# Mutating a minibinder against a phosphoribosyltransferase domain-containing protein

The target is a phosphoribosyltransferase domain-containing protein from a Magnetococcales bacterium.

Target sequence: MMVRNKQSEPLAEMRPLIDQEHLQSCITEIARMILIDFANGHHSGHSPVIVVAMKSGFMFAADLLKALNQPWPVVFAWPRQDGIPMVIEGETLIRGRDVIVVDALMDSGGSQKRLHAWLMQHHAASVRFAILLHKTVDPSVLVPVFYLGFEVPDVRLVGYGLDEEQEYRGMAAVHTWWQQA

Starting binder sequence: MSTEYLKRQVKYLERINNKEEISKEDVKLFVEVYERLVKVYDPDDPEVRKYLEIIKELIEKAVESQLKQ

Computed backbone of the complex, before any changes:
Amino acid sequence: MMVRNKQSEPLAEMRPLIDQEHLQSCITEIARMILIDFANGHHSGHSPVIVVAMKSGFMFAADLLKALNQPWPVVFAWPRQDGIPMVIEGETLIRGRDVIVVDALMDSGGSQKRLHAWLMQHHAASVRFAILLHKTVDPSVLVPVFYLGFEVPDVRLVGYGLDEEQEYRGMAAVHTWWQQA
Amino acid sequence: MSTEYLKRQVKYLERINNKEEISKEDVKLFVEVYERLVKVYDPDDPEVRKYLEIIKELIEKAVESQLKQ
């Protein structure tokens, strides 16, 4: 039960945007495309390495990895305040490898550009992005998005790994979220 | 396999084509997306063929724009 004793405090409202069925269908299609692209290998001669953009990407990545069902290496990337990503146990693993970055949300592409630069600096053979949700706020694309899920409105999004103050990550669907004034 | 994913790809590529500056990387993305989609979707399906043709036209437009820059 919510107590409404603050007159000026806005209430949050959520509305479903993409339900679990559509998310899973899209992820199955992305997995199939990734498998087709790597059926004959790429210039590295090895399997690709999956880099999961944390924290928001963990739900998308879990479902994508299950759909891929491959023994490919998986490592995790964490943002830092200095703008340099921390790729845990990834510095030597990605050298000479094809990399697939799995990321839940792209708006301006700034964080993706920084991760791309880090991967190239550490000698990835190639870098591809799998982006579940792309906001329609800016049509500029600074990095190639090879595997795109959904175009979404430029509003706050929660659920399926996406949060507001660490809440909502565990919800099965993607929702729009906003505070009414 | 429904064509909903294909429709979303077309919309995305159309937005990229509306950028003020089209890069060589943008053109490469369009071509690679097209080549993958022809492997995934049945080109004899009329609706699939419709969207693949739109993507081909977007590639031609993007190449023209990139060369003019």

All structures and binding effects here are predicted from modelled interfaces, not measured.

## Y to L at position 5

Under this mutation, the predicted interface becomes neither stronger nor weaker. In the binder's first helix, Y5 rests against target E29, I30 and M33 and hydrogen-bonds to the L148 backbone. Leucine keeps the packing without the bond, which suggests that the hydroxyl is dispensable here. The starting design remains the running best.

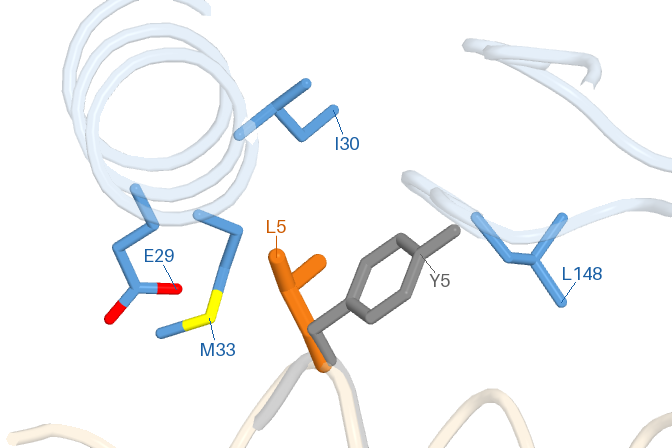
Y to L at position 5 beside target E29, I30, M33 and L148, with the old side chain gray, the new one orange and target residues blue. Only one of the repeated predictions is pictured each time, with dashes for its possible hydrogen bonds; the text follows the consensus of the predictions, so the two can differ.

## R to W at position 8

Predicted affinity after this mutation stands below that of the running best. Binder R8 hydrogen-bonds to the backbone of target G149 and lies against F150. The mutant cannot be placed reliably, perhaps because a rigid indole cannot match arginine's flexible reach.

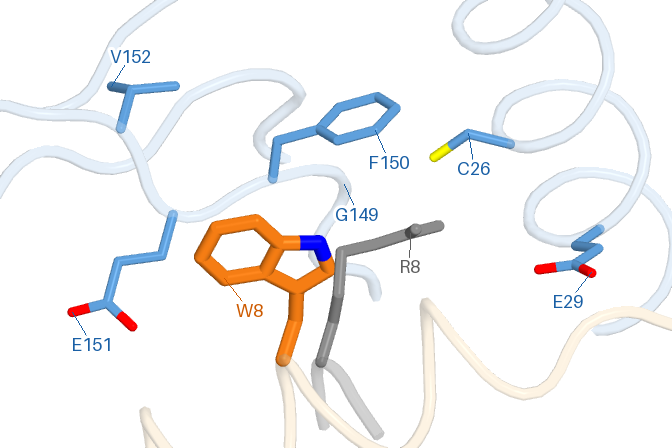
R to W at position 8, near target G149, F150 and E151.

## K to H at position 19

Put simply, this mutation is expected to make the binder stick less tightly. K19, in the loop between the binder's helices, only grazes target P139 and S140. The mutant's placement is uncertain, and such faint contacts do not explain the loss.

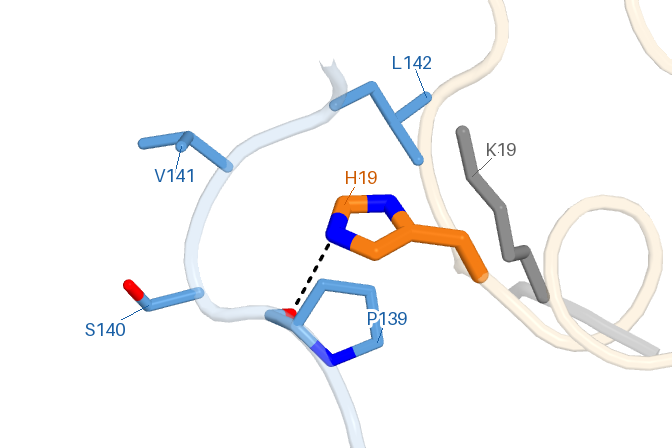
K to H at position 19, near target P139, S140 and L142.

## R to K at position 36

Under this mutation, predicted affinity goes down. R36, in the binder's second helix, meets target M33, F146 and Y147, forms a salt bridge with D37 and hydrogen-bonds to the F146 backbone. Lysine keeps the charge but yields no dependable pose, so arginine's broad guanidinium group probably matters too.

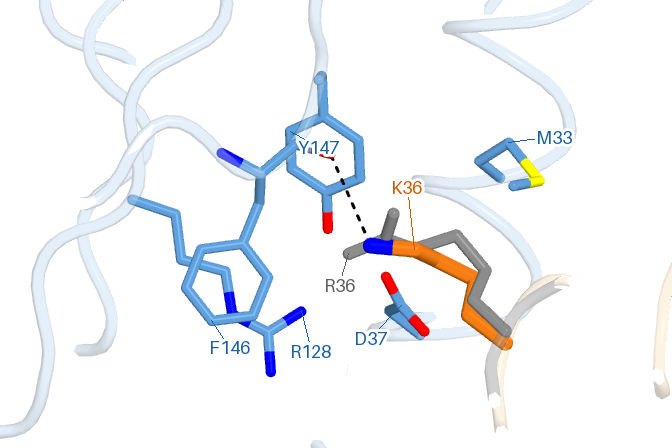
R to K at position 36, near target M33, D37, F146 and Y147.

## Q to F at position 9, K to F at 19, V to I at 27 and R to K at 36

Relative to the running best, these mutations weaken the predicted interaction, leaving the pose unresolved. Binder Q9 originally hydrogen-bonds to the backbone of target L148, which a phenylalanine side chain cannot do, while V27 has no lasting contact. The lysine at 36, already unfavorable alone, may suffice to explain the result.

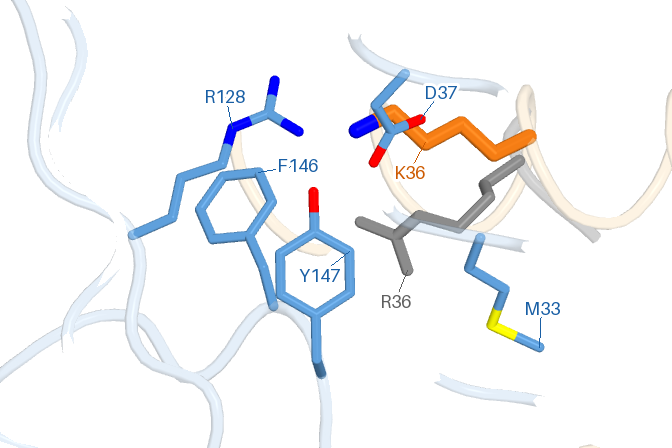
R to K at position 36, overlaid on the earlier pose near target D37 and F146.

## R to H at position 15, I to T at 16, K to R at 19 and R to W at 36

Under these mutations, the interface is predicted to become weaker, and no trustworthy pose emerges. Binder R15 hydrogen-bonds to target H134, touches T136 and pairs with E151. Replacing both R15 and R36 removes well-connected positive charges, a plausible cause, although no single mutation can be blamed.

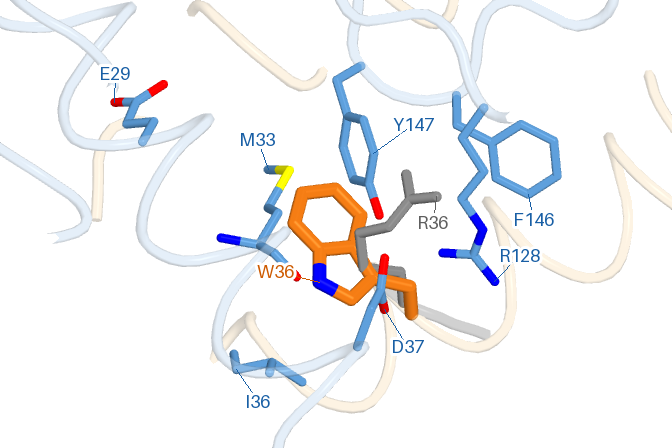
R to W at position 36, overlaid on the earlier pose near target M33, D37 and F146.

## Y to I at position 12

Computed affinity after this mutation falls below that of the running best. Binder Y12 spreads across target V145, L148 and E151. The mutant's pose is doubtful, but a shorter, branched side chain probably cannot cover the same surface.

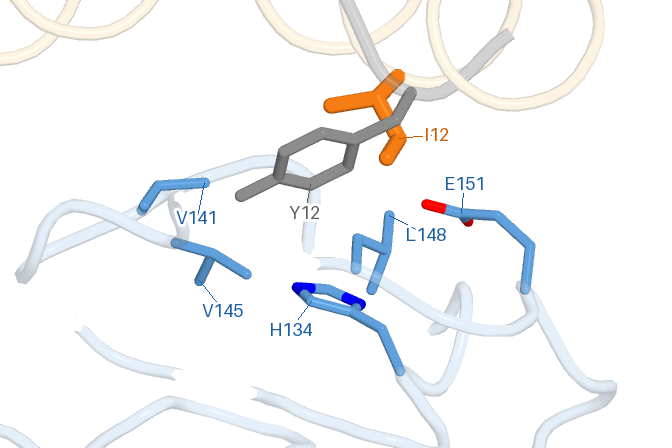
Y to I at position 12, overlaid on the earlier pose near target V145, L148 and E151.

## L to M at position 29

Put simply, this mutation is predicted to make the binder stick far more tightly. Both side chains sit in the second helix against target P144 and F146, but flexible methionine may fit them better. At the binder's N-terminus, M1 gains contact with target M33 and S2 hydrogen-bonds to target E29, while Y5 leaves target I30, so a wider adjustment may contribute. This mutant becomes the running best.

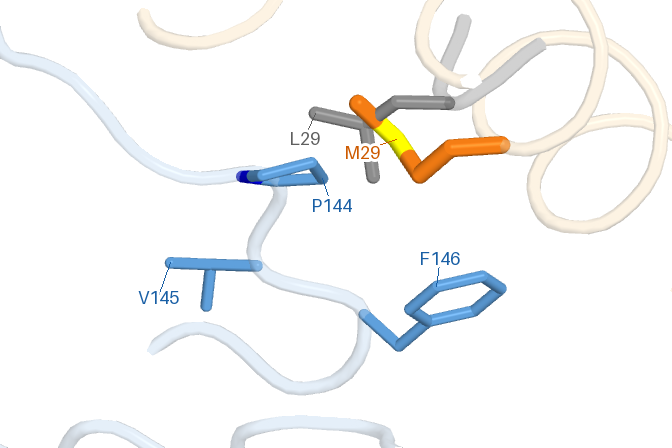
L to M at position 29, near target P144, V145 and F146.

## I to K at position 16

Under this mutation, predicted affinity drops sharply. In the running best, binder I16 nestles against target L142, which lysine only brushes. Binder K39 and V40 also lose contacts. A charged side chain seems a poor partner for this hydrophobic spot.

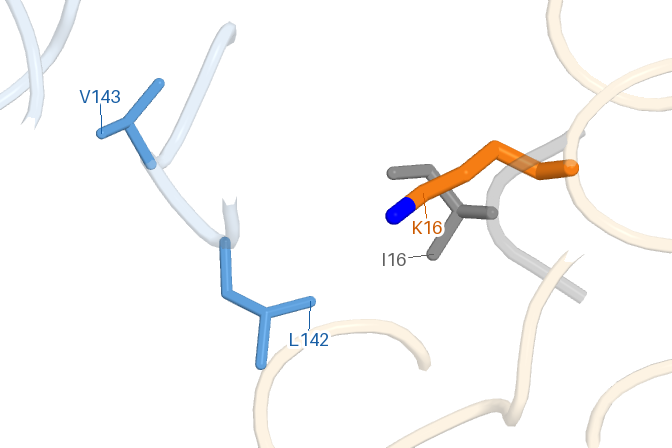
I to K at position 16, near target L142 and V143.

## E to H at position 25

Relative to the running best, this mutation makes the modelled interaction much weaker. Binder E25 skims target H116, whereas histidine skims L142. Neither light contact explains much, but the recently gained M1 and S2 contacts disappear, suggesting that the binder sits differently.

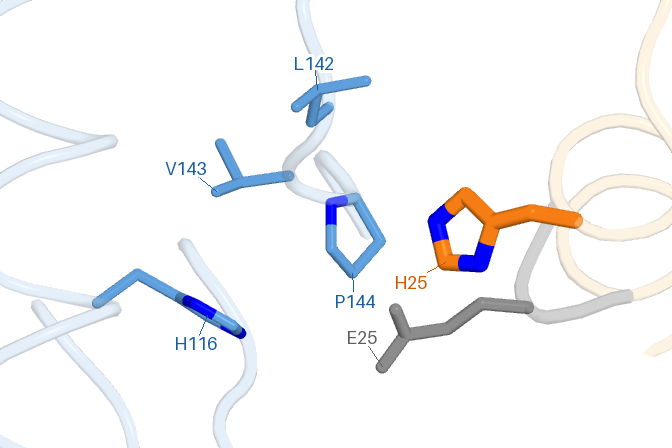
E to H at position 25, near target H116, L142 and P144.

## E to R at position 25, E to D at 32, L to G at 37 and K to M at 39

Under these mutations, the predicted interface becomes much weaker, with no convincing pose. In the running best, binder E32 pairs with target R128 and touches F146, L37 meets target M33, and K39 meets target I36. Aspartate shortens the acid's reach, and glycine removes packing and may loosen the helix, but the individual effects cannot be separated.

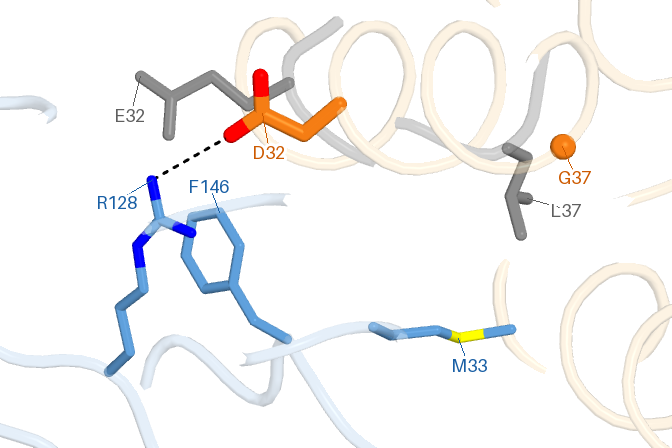
E to D at position 32 and L to G at 37, near target M33, R128 and F146.

## E to R at position 32

Predicted affinity after this mutation stands far below that of the running best. Although the mutant's pose is uncertain, reversing the charge probably turns the salt bridge with target R128 into repulsion.

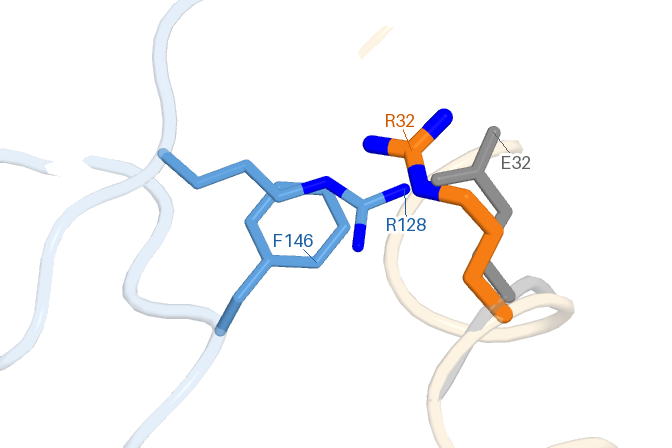
E to R at position 32, overlaid on the earlier pose near target R128 and F146.

## R to D at position 36

Put simply, this mutant is expected to stick far less tightly, and it finds no reliable pose. Aspartate would bring a negative charge toward target D37 and cannot donate arginine's hydrogen bond to the F146 backbone. Together with the lysine result, this suggests that the site needs both arginine's charge and its shape.

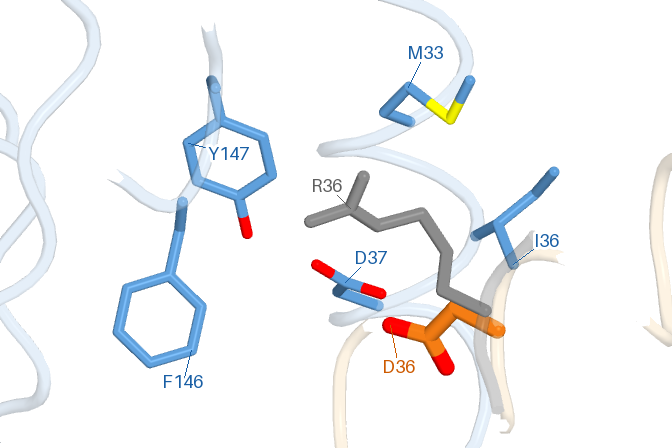
R to D at position 36, overlaid on the earlier pose near target D37, F146 and Y147.

## D to L at position 26

Under this mutation, predicted affinity goes up. Binder D26 hardly reaches target P144, whereas leucine settles against both P144 and L142, a nonpolar surface that probably suits it better. Binder K19 now meets L142 and hydrogen-bonds to the P139 backbone, and E25 bonds to target H116, although Y12 leaves L142. This mutant becomes the running best, retaining M29.

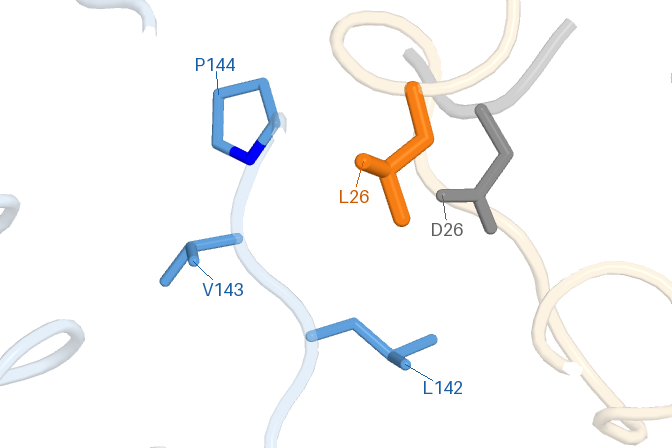
D to L at position 26, near target L142, V143 and P144.

## Y to F at positions 5 and 12, E to Q at 25 and V to Q at 40

Relative to the running best, these mutations make the computed interaction much weaker. Binder F5 touches more of the target's helix but loses the bond to target L148, while F12 keeps tyrosine's packing partners. Binder Q25 loses the bond to target H116, and Q40 adds contact with target I36. Elsewhere, L26 leaves target P144 and the N-terminus loses contacts. Since leucine at 5 gave up the same L148 bond harmlessly, that loss alone is an unlikely explanation.

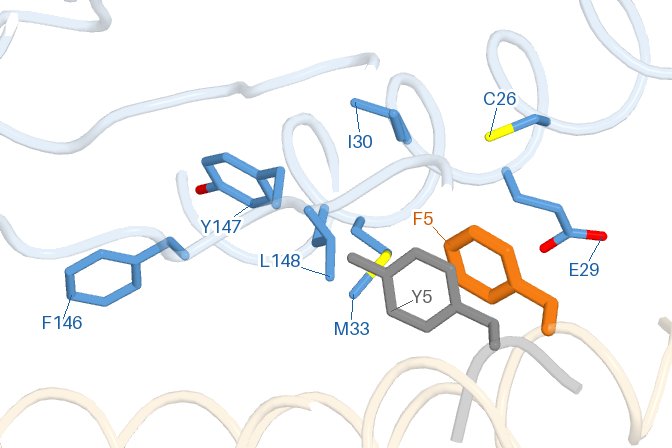
Y to F at position 5, near target C26, E29, I30, M33 and L148.

## L to I at position 6, Q to H at 9, E to A at 20 and P to T at 43

Under these mutations, the interface is predicted to become stronger. Binder Q9 has only glancing contacts in the running best, whereas histidine hydrogen-bonds to the backbone of target V145 and rests against F146 and L148. Binder Y12 also gains target M106, while Y5 leaves target E29. The other mutated positions make no lasting target contact, so H9 is a plausible contributor, though it is never tested alone. All four mutations are kept.

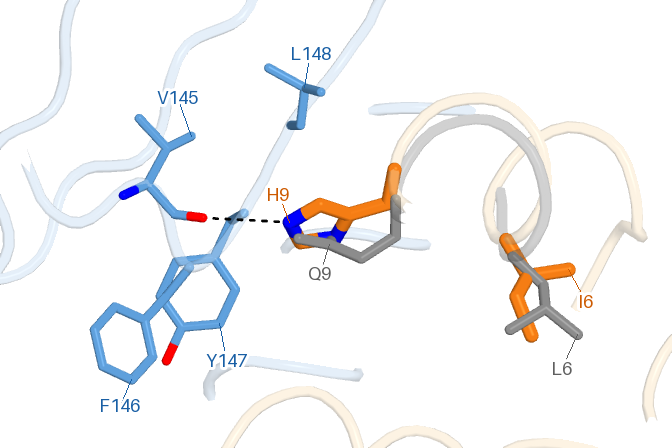
Q to H at position 9 and L to I at 6, with target V145, F146, Y147 and L148.

## The final design

The best design overall carries I6, H9, A20, L26, M29 and T43. It has a confidently modelled interface and is predicted to bind far better than the starting design.

Final binder sequence: MSTEYIKRHVKYLERINNKAEISKELVKMFVEVYERLVKVYDTDDPEVRKYLEIIKELIEKAVESQLKQ

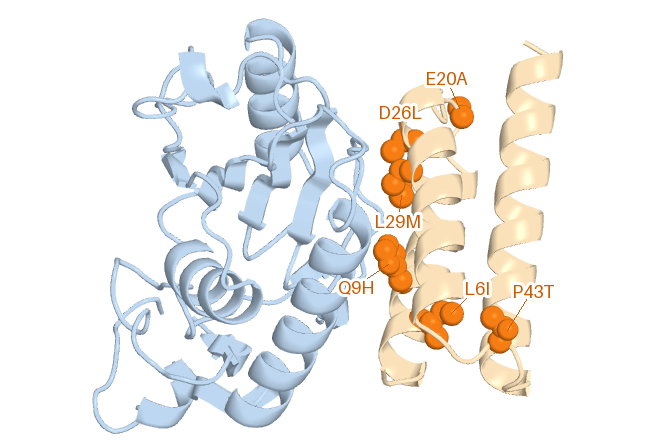
The final complex, with the target pale blue, the binder pale orange and the mutated side chains as orange spheres.

## What this target wants from a binder

The predictions favor nonpolar side chains along the target loop from L142 to L148: binder I16 and L26 against L142, methionine at 29 against P144 and F146, and the broad ring of Y12 over V145 and L148. Position 5 accepts tyrosine or leucine against target M33.

Around this patch, they favor arginine at binder position 36 for target D37, glutamate at 32 for target R128, and R8 for the target's G149 backbone. Binder R15 facing target E151 and H9 bonding to the V145 backbone also appear useful, though neither is tested separately.

The predictions argue against charged residues at binder positions 16 and 26, charge reversal at 32 or 36, lysine at 36, tryptophan at 8 and isoleucine at 12. They also favor keeping K19 and E25 over histidine, even where those contacts look faint.